# Design review of an antibody Fv against NAD kinase

The target was NAD kinase (nadK) from Syntrophomonas wolfei subsp. wolfei. All structures were predicted, and every binding outcome was computed from them rather than measured.

Target sequence: MKIILVNNRFKENTEKKAQEIAGQLSALNVEVIIDNGLDEPYAGTVDFIMVLGGDGTMLRAARRYGQRAIPVLGVNMGTVGFLSNIEINELAEYLPLILREEYSLEARMMLEVAVFQQQSLLTRVFCLNELLLRSNSPRMLSFALEISGQKLEPYRGDGLIVSTTTGSTAYSLSAGGPIADPQLDAFIVTPVASHIINKRPLVVSPEREISLHLLEEREAIIGIDGQIKMDFGAENRVLIKRAPHPLLMVNLKAKPFFTSIDRSLQRQ

Starting design: VH: QVQLQQWGAGLLKPSETLSLTCAVYGGSFSGYYWSWIRQPPGKGLEWIGEIYHSGYTNYNPSLKSRVTISVETSKNQFSLKLSSVTAADTAVYYCAREGFLEWSPYGMDVWGRGTLVTVSS VL: DIEMTQSPDSLAVSLGERATINCRSSQSVLYSSNNKNYLAWYQQNPGQPPKLLIYWASTRESGVPDRFSGSGSGTDFTLTISSLQAEDVAVYYCQQYYSTPRTFGQGTKVEIK

In silico complex, binder last:
Amino acid sequence: MKIILVNNRFKENTEKKAQEIAGQLSALNVEVIIDNGLDEPYAGTVDFIMVLGGDGTMLRAARRYGQRAIPVLGVNMGTVGFLSNIEINELAEYLPLILREEYSLEARMMLEVAVFQQQSLLTRVFCLNELLLRSNSPRMLSFALEISGQKLEPYRGDGLIVSTTTGSTAYSLSAGGPIADPQLDAFIVTPVASHIINKRPLVVSPEREISLHLLEEREAIIGIDGQIKMDFGAENRVLIKRAPHPLLMVNLKAKPFFTSIDRSLQRQ
Amino acid sequence: QVQLQQWGAGLLKPSETLSLTCAVYGGSFSGYYWSWIRQPPGKGLEWIGEIYHSGYTNYNPSLKSRVTISVETSKNQFSLKLSSVTAADTAVYYCAREGFLEWSPYGMDVWGRGTLVTVSS
Amino acid sequence: DIEMTQSPDSLAVSLGERATINCRSSQSVLYSSNNKNYLAWYQQNPGQPPKLLIYWASTRESGVPDRFSGSGSGTDFTLTISSLQAEDVAVYYCQQYYSTPRTFGQGTKVEIK
């Protein structure tokens, strides 16, 4: 059995704990690949991904490995968020179940974000929470939103968020979007400080394609999961679709979403 | 190793339609853009267009009105049709794969051997 | 369209000597967000298809000898053959893949002096 162990050595210094866990797994004849964020993603075949840390570390793991359809377990290291399943002090208890593959999986929709220079693909990125389009200057943006080729009336304001249901509790919530059940597949499209009174958040079928482009020459930014920043100009457009594969989150311990909302949001 | 094999008629009369096919062996058809490029004898290279495995196309504006690129995904093939040919369309025609790494394109990393198409005057 | 201009049109170099080919684009081919230049170099031997040598301006394709190197950024690019070999006699093309249509330089013929 081969496992990727994901940590963030630049936040809260989890290196010592990751080495301890790698040692425990090796003693059980488990091959461990450590991904601390410094190297390229491991390219070889693996059976399981274990994430040590908070939601931010899970977001990076999802972007790196989420399209590989590998089970991903969130292990909380102190700050409870929305994406961890078990606590670090419970790992020894659940480890036999992990090794025997005795767990359920919860699928979480991801976004595929393709950035174009005119009609030429420049890059694709994947995200678990959201894409943010925002101004990179004091001036407002004027931009077009198309949903499956249907052009909406132009937007004017600070930007726009396109979120998954998992991302509904992140930036989308702060911008006035709804909390969504993460078991639903949908886009949540939330304007940021819109100057157009009738622009409300939209909940959109995951089968739709969402396109964004600027209507005036402005410096803008595309943000991905609050962790990746991409320049975005008048010659660019972005196409957003449901990613081919969901993130497969491991469920070892019941974690009721609705009864935990207030506690999880307060800890953010 | 990915290999491209191409075929089609090499001699045409003016006003006919050029039709070429390229087949992909030894690798994935999905996830790539597939291109057609031509080279008149003794001259440089001209990009004709590309197609994604899903059927999405981009064409050179200079040829757009006459060109059609299509896919047959069940056979791992893509094809070129160029209508209303003239002597100016005489060239070696290449199929190629646009390489893809780190979620970005990196140029045309695999090429067919080329097909000379001559349009009689 | 992004116009690609190569210089010189032809080049004669003694065996073992350095060959230098320049390529200029009419617009930047750098995507600043990933810091990649969407520029490739190809080698074409007579009767053969082009062969990819360099991508992202400076990265050698697998199997390409160390004597080939690419440099430059934005609009100005250089292909260097540090020590010309007999098998390097070919036509060399630069190509941008930043935008559509994809465009090639006019080619540079390299010969042995």

Numbering is sequential along each chain. Binder residues are marked heavy or light; all others belong to the target.

The starting Fv sat along the target's strands and connecting turn from Q117 to R124. Heavy W103 in CDR-H3 hydrogen-bonded through its backbone to T123 and R124, and heavy Y52 also bonded to R124. Light Y31, Y38 and Y98 surrounded target L122, light R102 bonded to S120, and light S32 and S33 reached target M230 and D231.

## The S120 turn and neighbouring loops

Step 1 changed light S to K at position 32 and light R to Y at position 102. Predicted affinity was far lower, so the starting design remained the template. The original residues had hydrogen-bonded to D231 and S120, respectively. Losing those bonds may have mattered, but the variant could not be placed reliably.

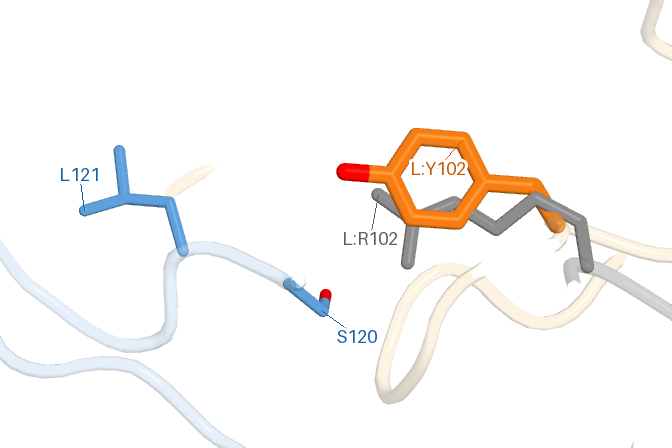
Light R to Y at position 102 is shown near target S120 and L121, with the old side chain gray, the new one orange and target residues blue. Throughout, dashed lines are the polar contacts of just the one model drawn; the text counts only contacts that most of the models share.

Step 2, heavy Y to E at position 56, greatly improved predicted binding and became the template. The CDR-H2 tyrosine had only grazed Q119, and glutamate found no lasting partner. Heavy F100 gained packing against R124, but local contacts did not explain so large a gain.

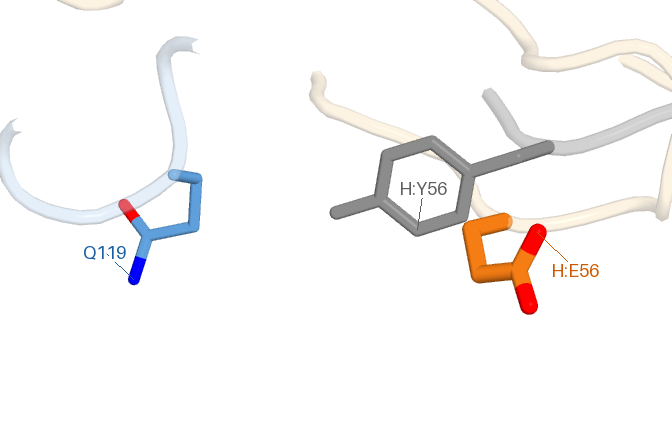
Heavy Y to E at position 56 is shown beside target Q119.

Step 3 combined heavy E to S at position 56 with heavy W to F at position 103. It was expected to be a weaker binder and was dropped. Heavy position 56 stayed out of contact. Phenylalanine preserved both backbone bonds and the R124 packing but traded F126 for V125, while heavy S104 lost its bond to T123. Either the smaller ring or the missing charge could have been responsible.

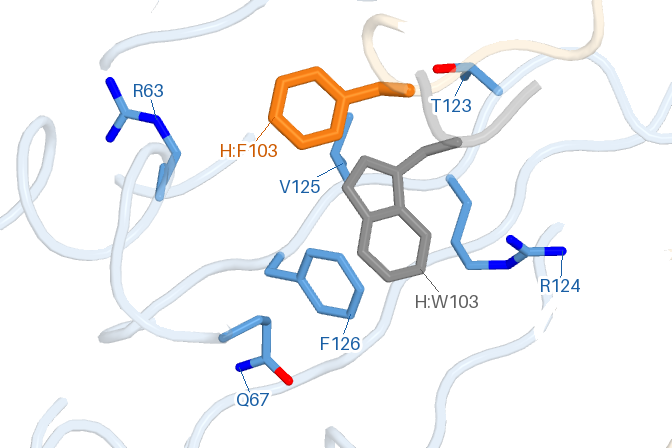
Heavy W to F at position 103 is shown with target T123, R124, V125 and F126.

Step 4 made three substitutions: heavy P to L at position 105, light Y to L at position 31 and light Y to M at position 38. Predicted binding was sharply reduced, and none was kept. All three original residues had rested against L122, with light Y38 also bonding to its backbone. No dependable complex emerged; flexible aliphatic chains may have been poor replacements for this enclosure of rings.

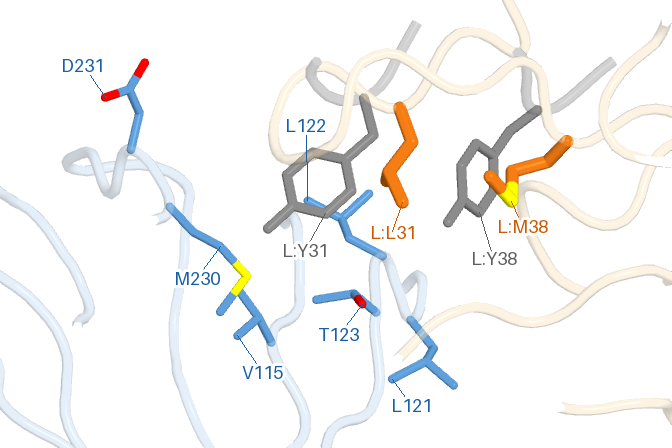
Light Y to L at position 31 and Y to M at position 38 are shown around target L122 and T123.

Step 5, heavy E to I at position 56, was expected to hurt, so glutamate stayed. Neither residue held a target contact, yet heavy Y33 lost packing with L121, light T100 lost packing with S120, and light Y98 lost its bond to Q117. A hydrophobic residue here may have shifted the fit indirectly.

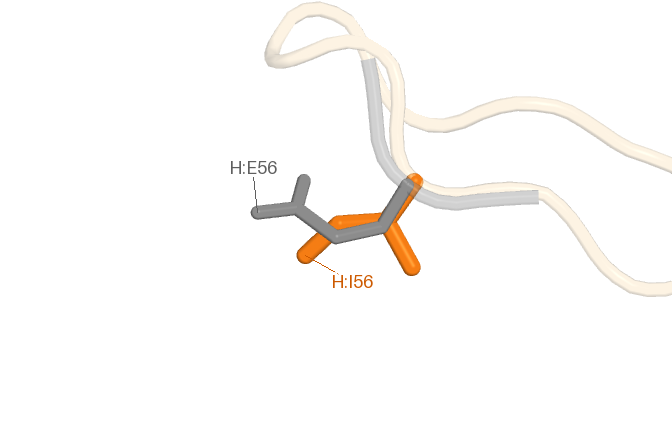
Heavy E to I at position 56 is shown with no target residue near enough to draw.

Step 6 changed heavy E to Y at position 50, heavy E to S at position 56 and light R to Y at position 102. Predicted affinity was much lower, and the template stood. Of the replaced residues, only the arginine had a stable contact, its bond to S120. As in step 1, the model gave no trustworthy arrangement, casting suspicion on light Y102 without isolating it.

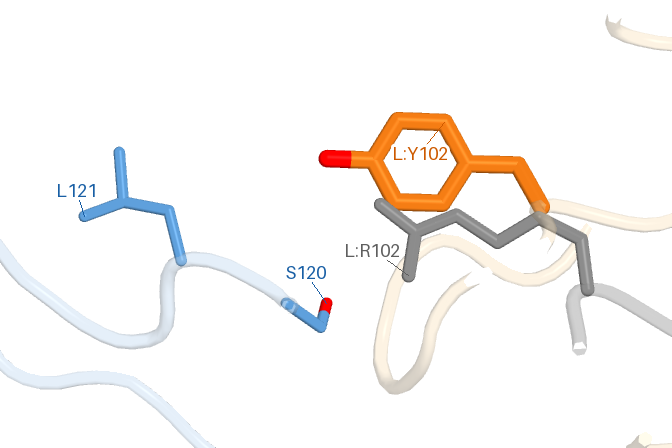
Light R to Y at position 102 is shown beside target S120 and L121.

## The E40 loop and the T123–M230 patch

Step 7 paired heavy E to S at position 56 with heavy E to Y at position 102. Predicted binding was essentially unchanged, and the pair was not adopted. Serine made no contact, while tyrosine reached E40 and P41, which glutamate had not engaged. Heavy W103 added packing with P41 and R64, but lost bonds to T123 and Q117 elsewhere may have offset the gains.

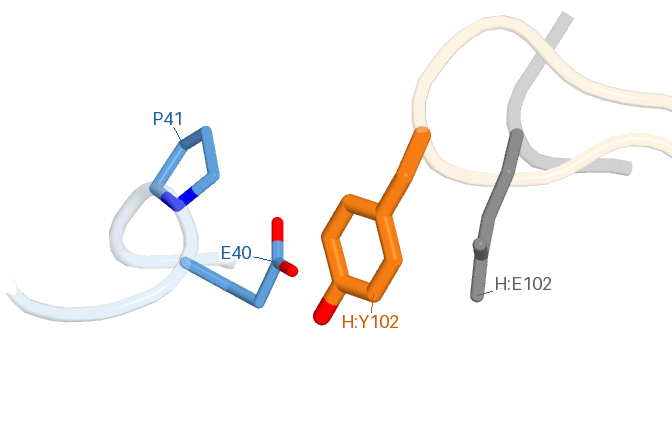
Heavy E to Y at position 102 is shown with target E40 and P41.

Step 8 changed heavy E to D at position 56, heavy E to H at position 102 and light N to F at position 34. Predicted affinity was slightly higher, and all three entered the template. Aspartate remained unengaged. Histidine packed against and hydrogen-bonded to E40, plausibly suiting that acid better than another acid had. Phenylalanine lay against T123 and M230, where asparagine had merely brushed L122 and T123. No single substitution could take the credit.

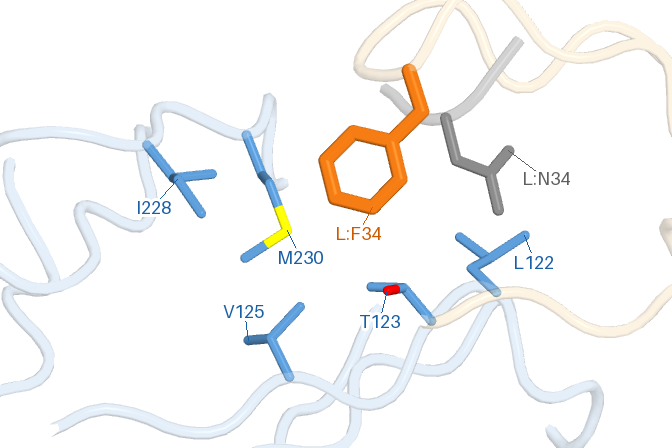
Light N to F at position 34 is shown with target L122, T123 and M230.

Step 9 introduced heavy W to Y at position 103, light Y to F at position 31 and light R to Q at position 102. Predicted binding was reduced, and the set was discarded. Heavy Y103 retained the backbone bonds but exchanged R124 packing for I228. Light F31 kept L122 and T123 and added M230. The shorter, neutral glutamine lost arginine's bond to S120, one plausible cost among several.

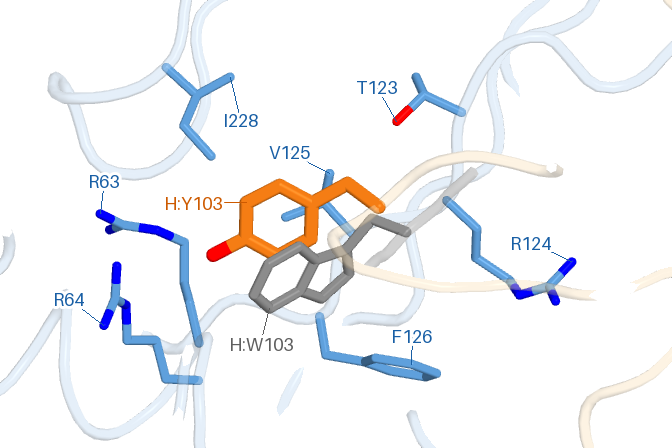
Heavy W to Y at position 103 is shown with target T123, R124, V125 and I228.

Step 10, light F to Y at position 34, was expected to help slightly and was carried forward. The ring still covered T123 and M230 and now hydrogen-bonded to T123. The added hydroxyl apparently suited a patch that was partly polar and partly hydrophobic.

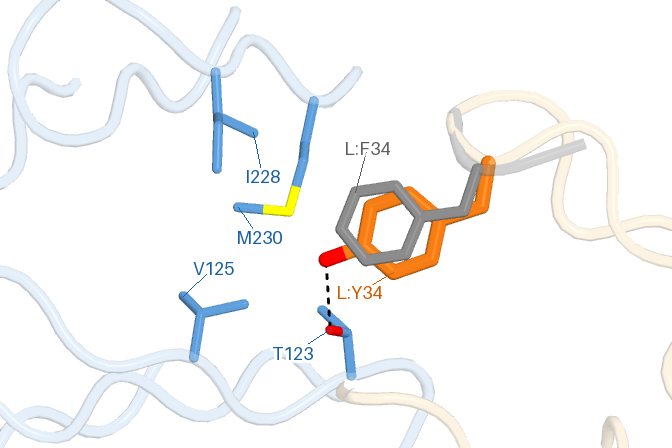
Light F to Y at position 34 is shown near target T123 and M230.

## Around R124 and K241

Step 11 changed heavy S to E at position 54 and heavy H to Q at position 102. Predicted affinity stayed about level, leaving the template in place. Glutamate formed a salt bridge with K241 where serine had no partner, and glutamine packed against E40 as histidine had. The cost of removing water from the charges may have cancelled the bridge's benefit.

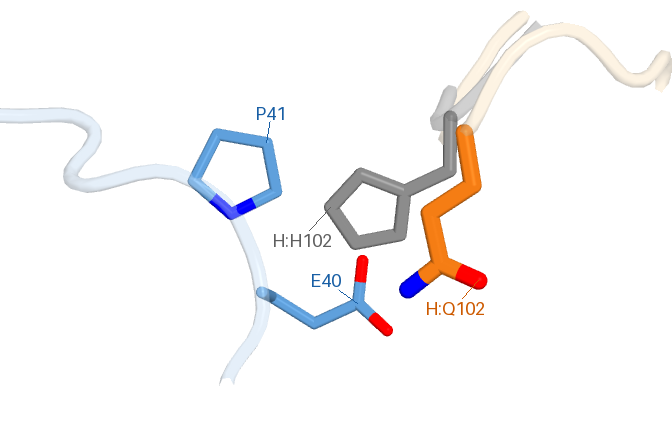
Heavy H to Q at position 102 is shown beside target E40 and P41.

Step 12, heavy Y to E at position 52, lowered predicted affinity and was rejected. Tyrosine had both bonded to and lain against R124, whereas glutamate offered only a salt bridge. Heavy Y33 also lost L121, and heavy N58 lost its bond to the Q119 backbone. Aromatic packing seemed more useful here than an opposite charge.

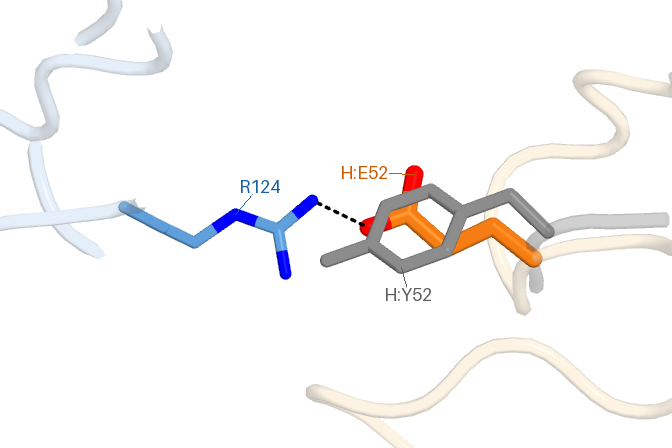
Heavy Y to E at position 52 is shown with target R124.

Step 13 combined heavy F to L at position 100 with light S to T at position 99. It was expected to be a much weaker binder and was set aside. Leucine kept R124 but lost L121, and light Y31 lost T123. Threonine made a backbone bond to S120, which serine had scarcely reached, and CDR-H2 gained polar contacts with E112 and K241. These did not compensate, suggesting that the ring spanning L121 and R124 mattered.

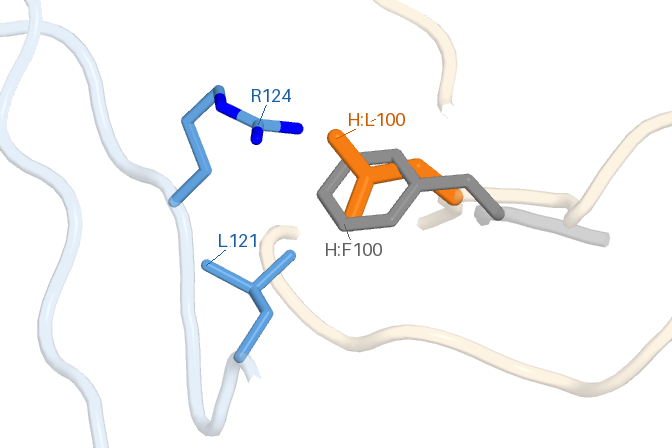
Heavy F to L at position 100 is shown with target L121 and R124.

## The rim of the interface

Step 14, light T to L at position 100, left predicted binding about unchanged and was not retained. The larger side chain extended its packing from S120 to Q119. Heavy G31 gained a backbone bond to R124 while heavy N58 lost its bond to Q119, an apparently even trade.

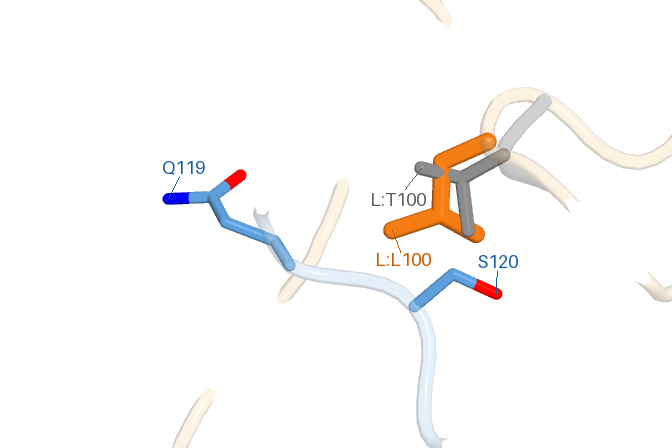
Light T to L at position 100 is shown beside target Q119 and S120.

Step 15 changed heavy S to E at position 54, light Y to F at position 34 and light S to T at position 99. Predicted affinity was similar, so the template was kept. Glutamate again paired with K241. Phenylalanine gave up the T123 hydrogen bond but added I228 packing, and threonine, like serine, made only glancing contact.

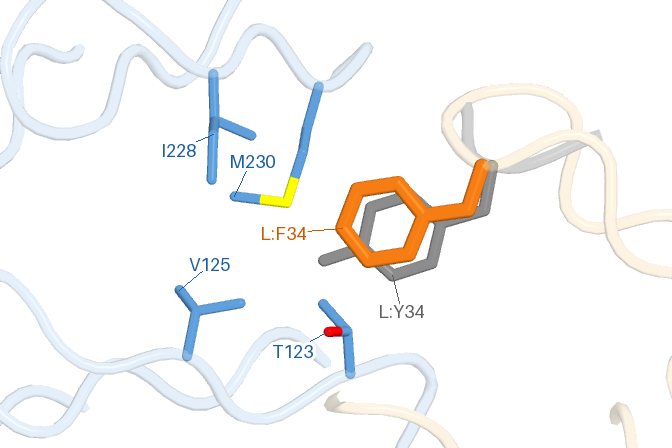
Light Y to F at position 34 is shown with target T123, I228 and M230.

## The whole interface

The best design was the template from step 10, with far higher predicted affinity than the start. Its net substitutions were heavy Y to D at position 56, heavy E to H at position 102 and light N to Y at position 34.

Final design: VH: QVQLQQWGAGLLKPSETLSLTCAVYGGSFSGYYWSWIRQPPGKGLEWIGEIYHSGDTNYNPSLKSRVTISVETSKNQFSLKLSSVTAADTAVYYCAREGFLHWSPYGMDVWGRGTLVTVSS VL: DIEMTQSPDSLAVSLGERATINCRSSQSVLYSSYNKNYLAWYQQNPGQPPKLLIYWASTRESGVPDRFSGSGSGTDFTLTISSLQAEDVAVYYCQQYYSTPRTFGQGTKVEIK

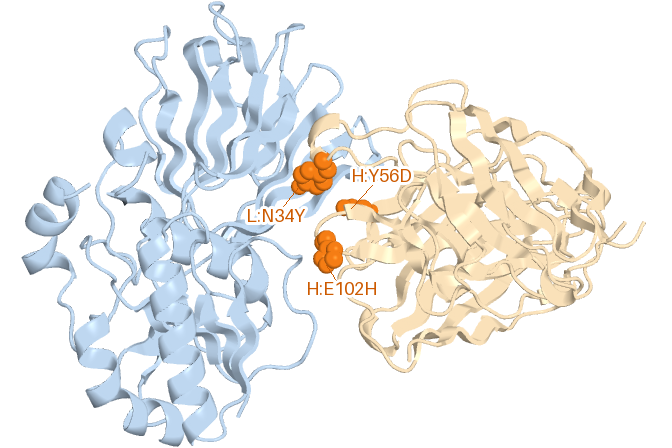
The final complex is shown with the target pale blue, the binder pale orange and side chains that differ from the start as orange spheres.

The predictions favored aromatic coverage of target L121 to R124: heavy Y33 and F100 at L121, light Y31, Y38 and Y98 around L122, and heavy Y52, F100 and W103 against R124. They also favored keeping light R102 bonded to S120, although it was never changed alone.

At the edges, they favored tyrosine at light 34 for both packing and hydrogen bonding, and an acidic residue over tyrosine or isoleucine at heavy 56, despite its lack of contact. Heavy 102 tolerated histidine, glutamine or tyrosine beside E40. Added salt bridges brought no evident gain. The changes to avoid were replacing light R102 and trading the central aromatic rings for aliphatic or charged side chains.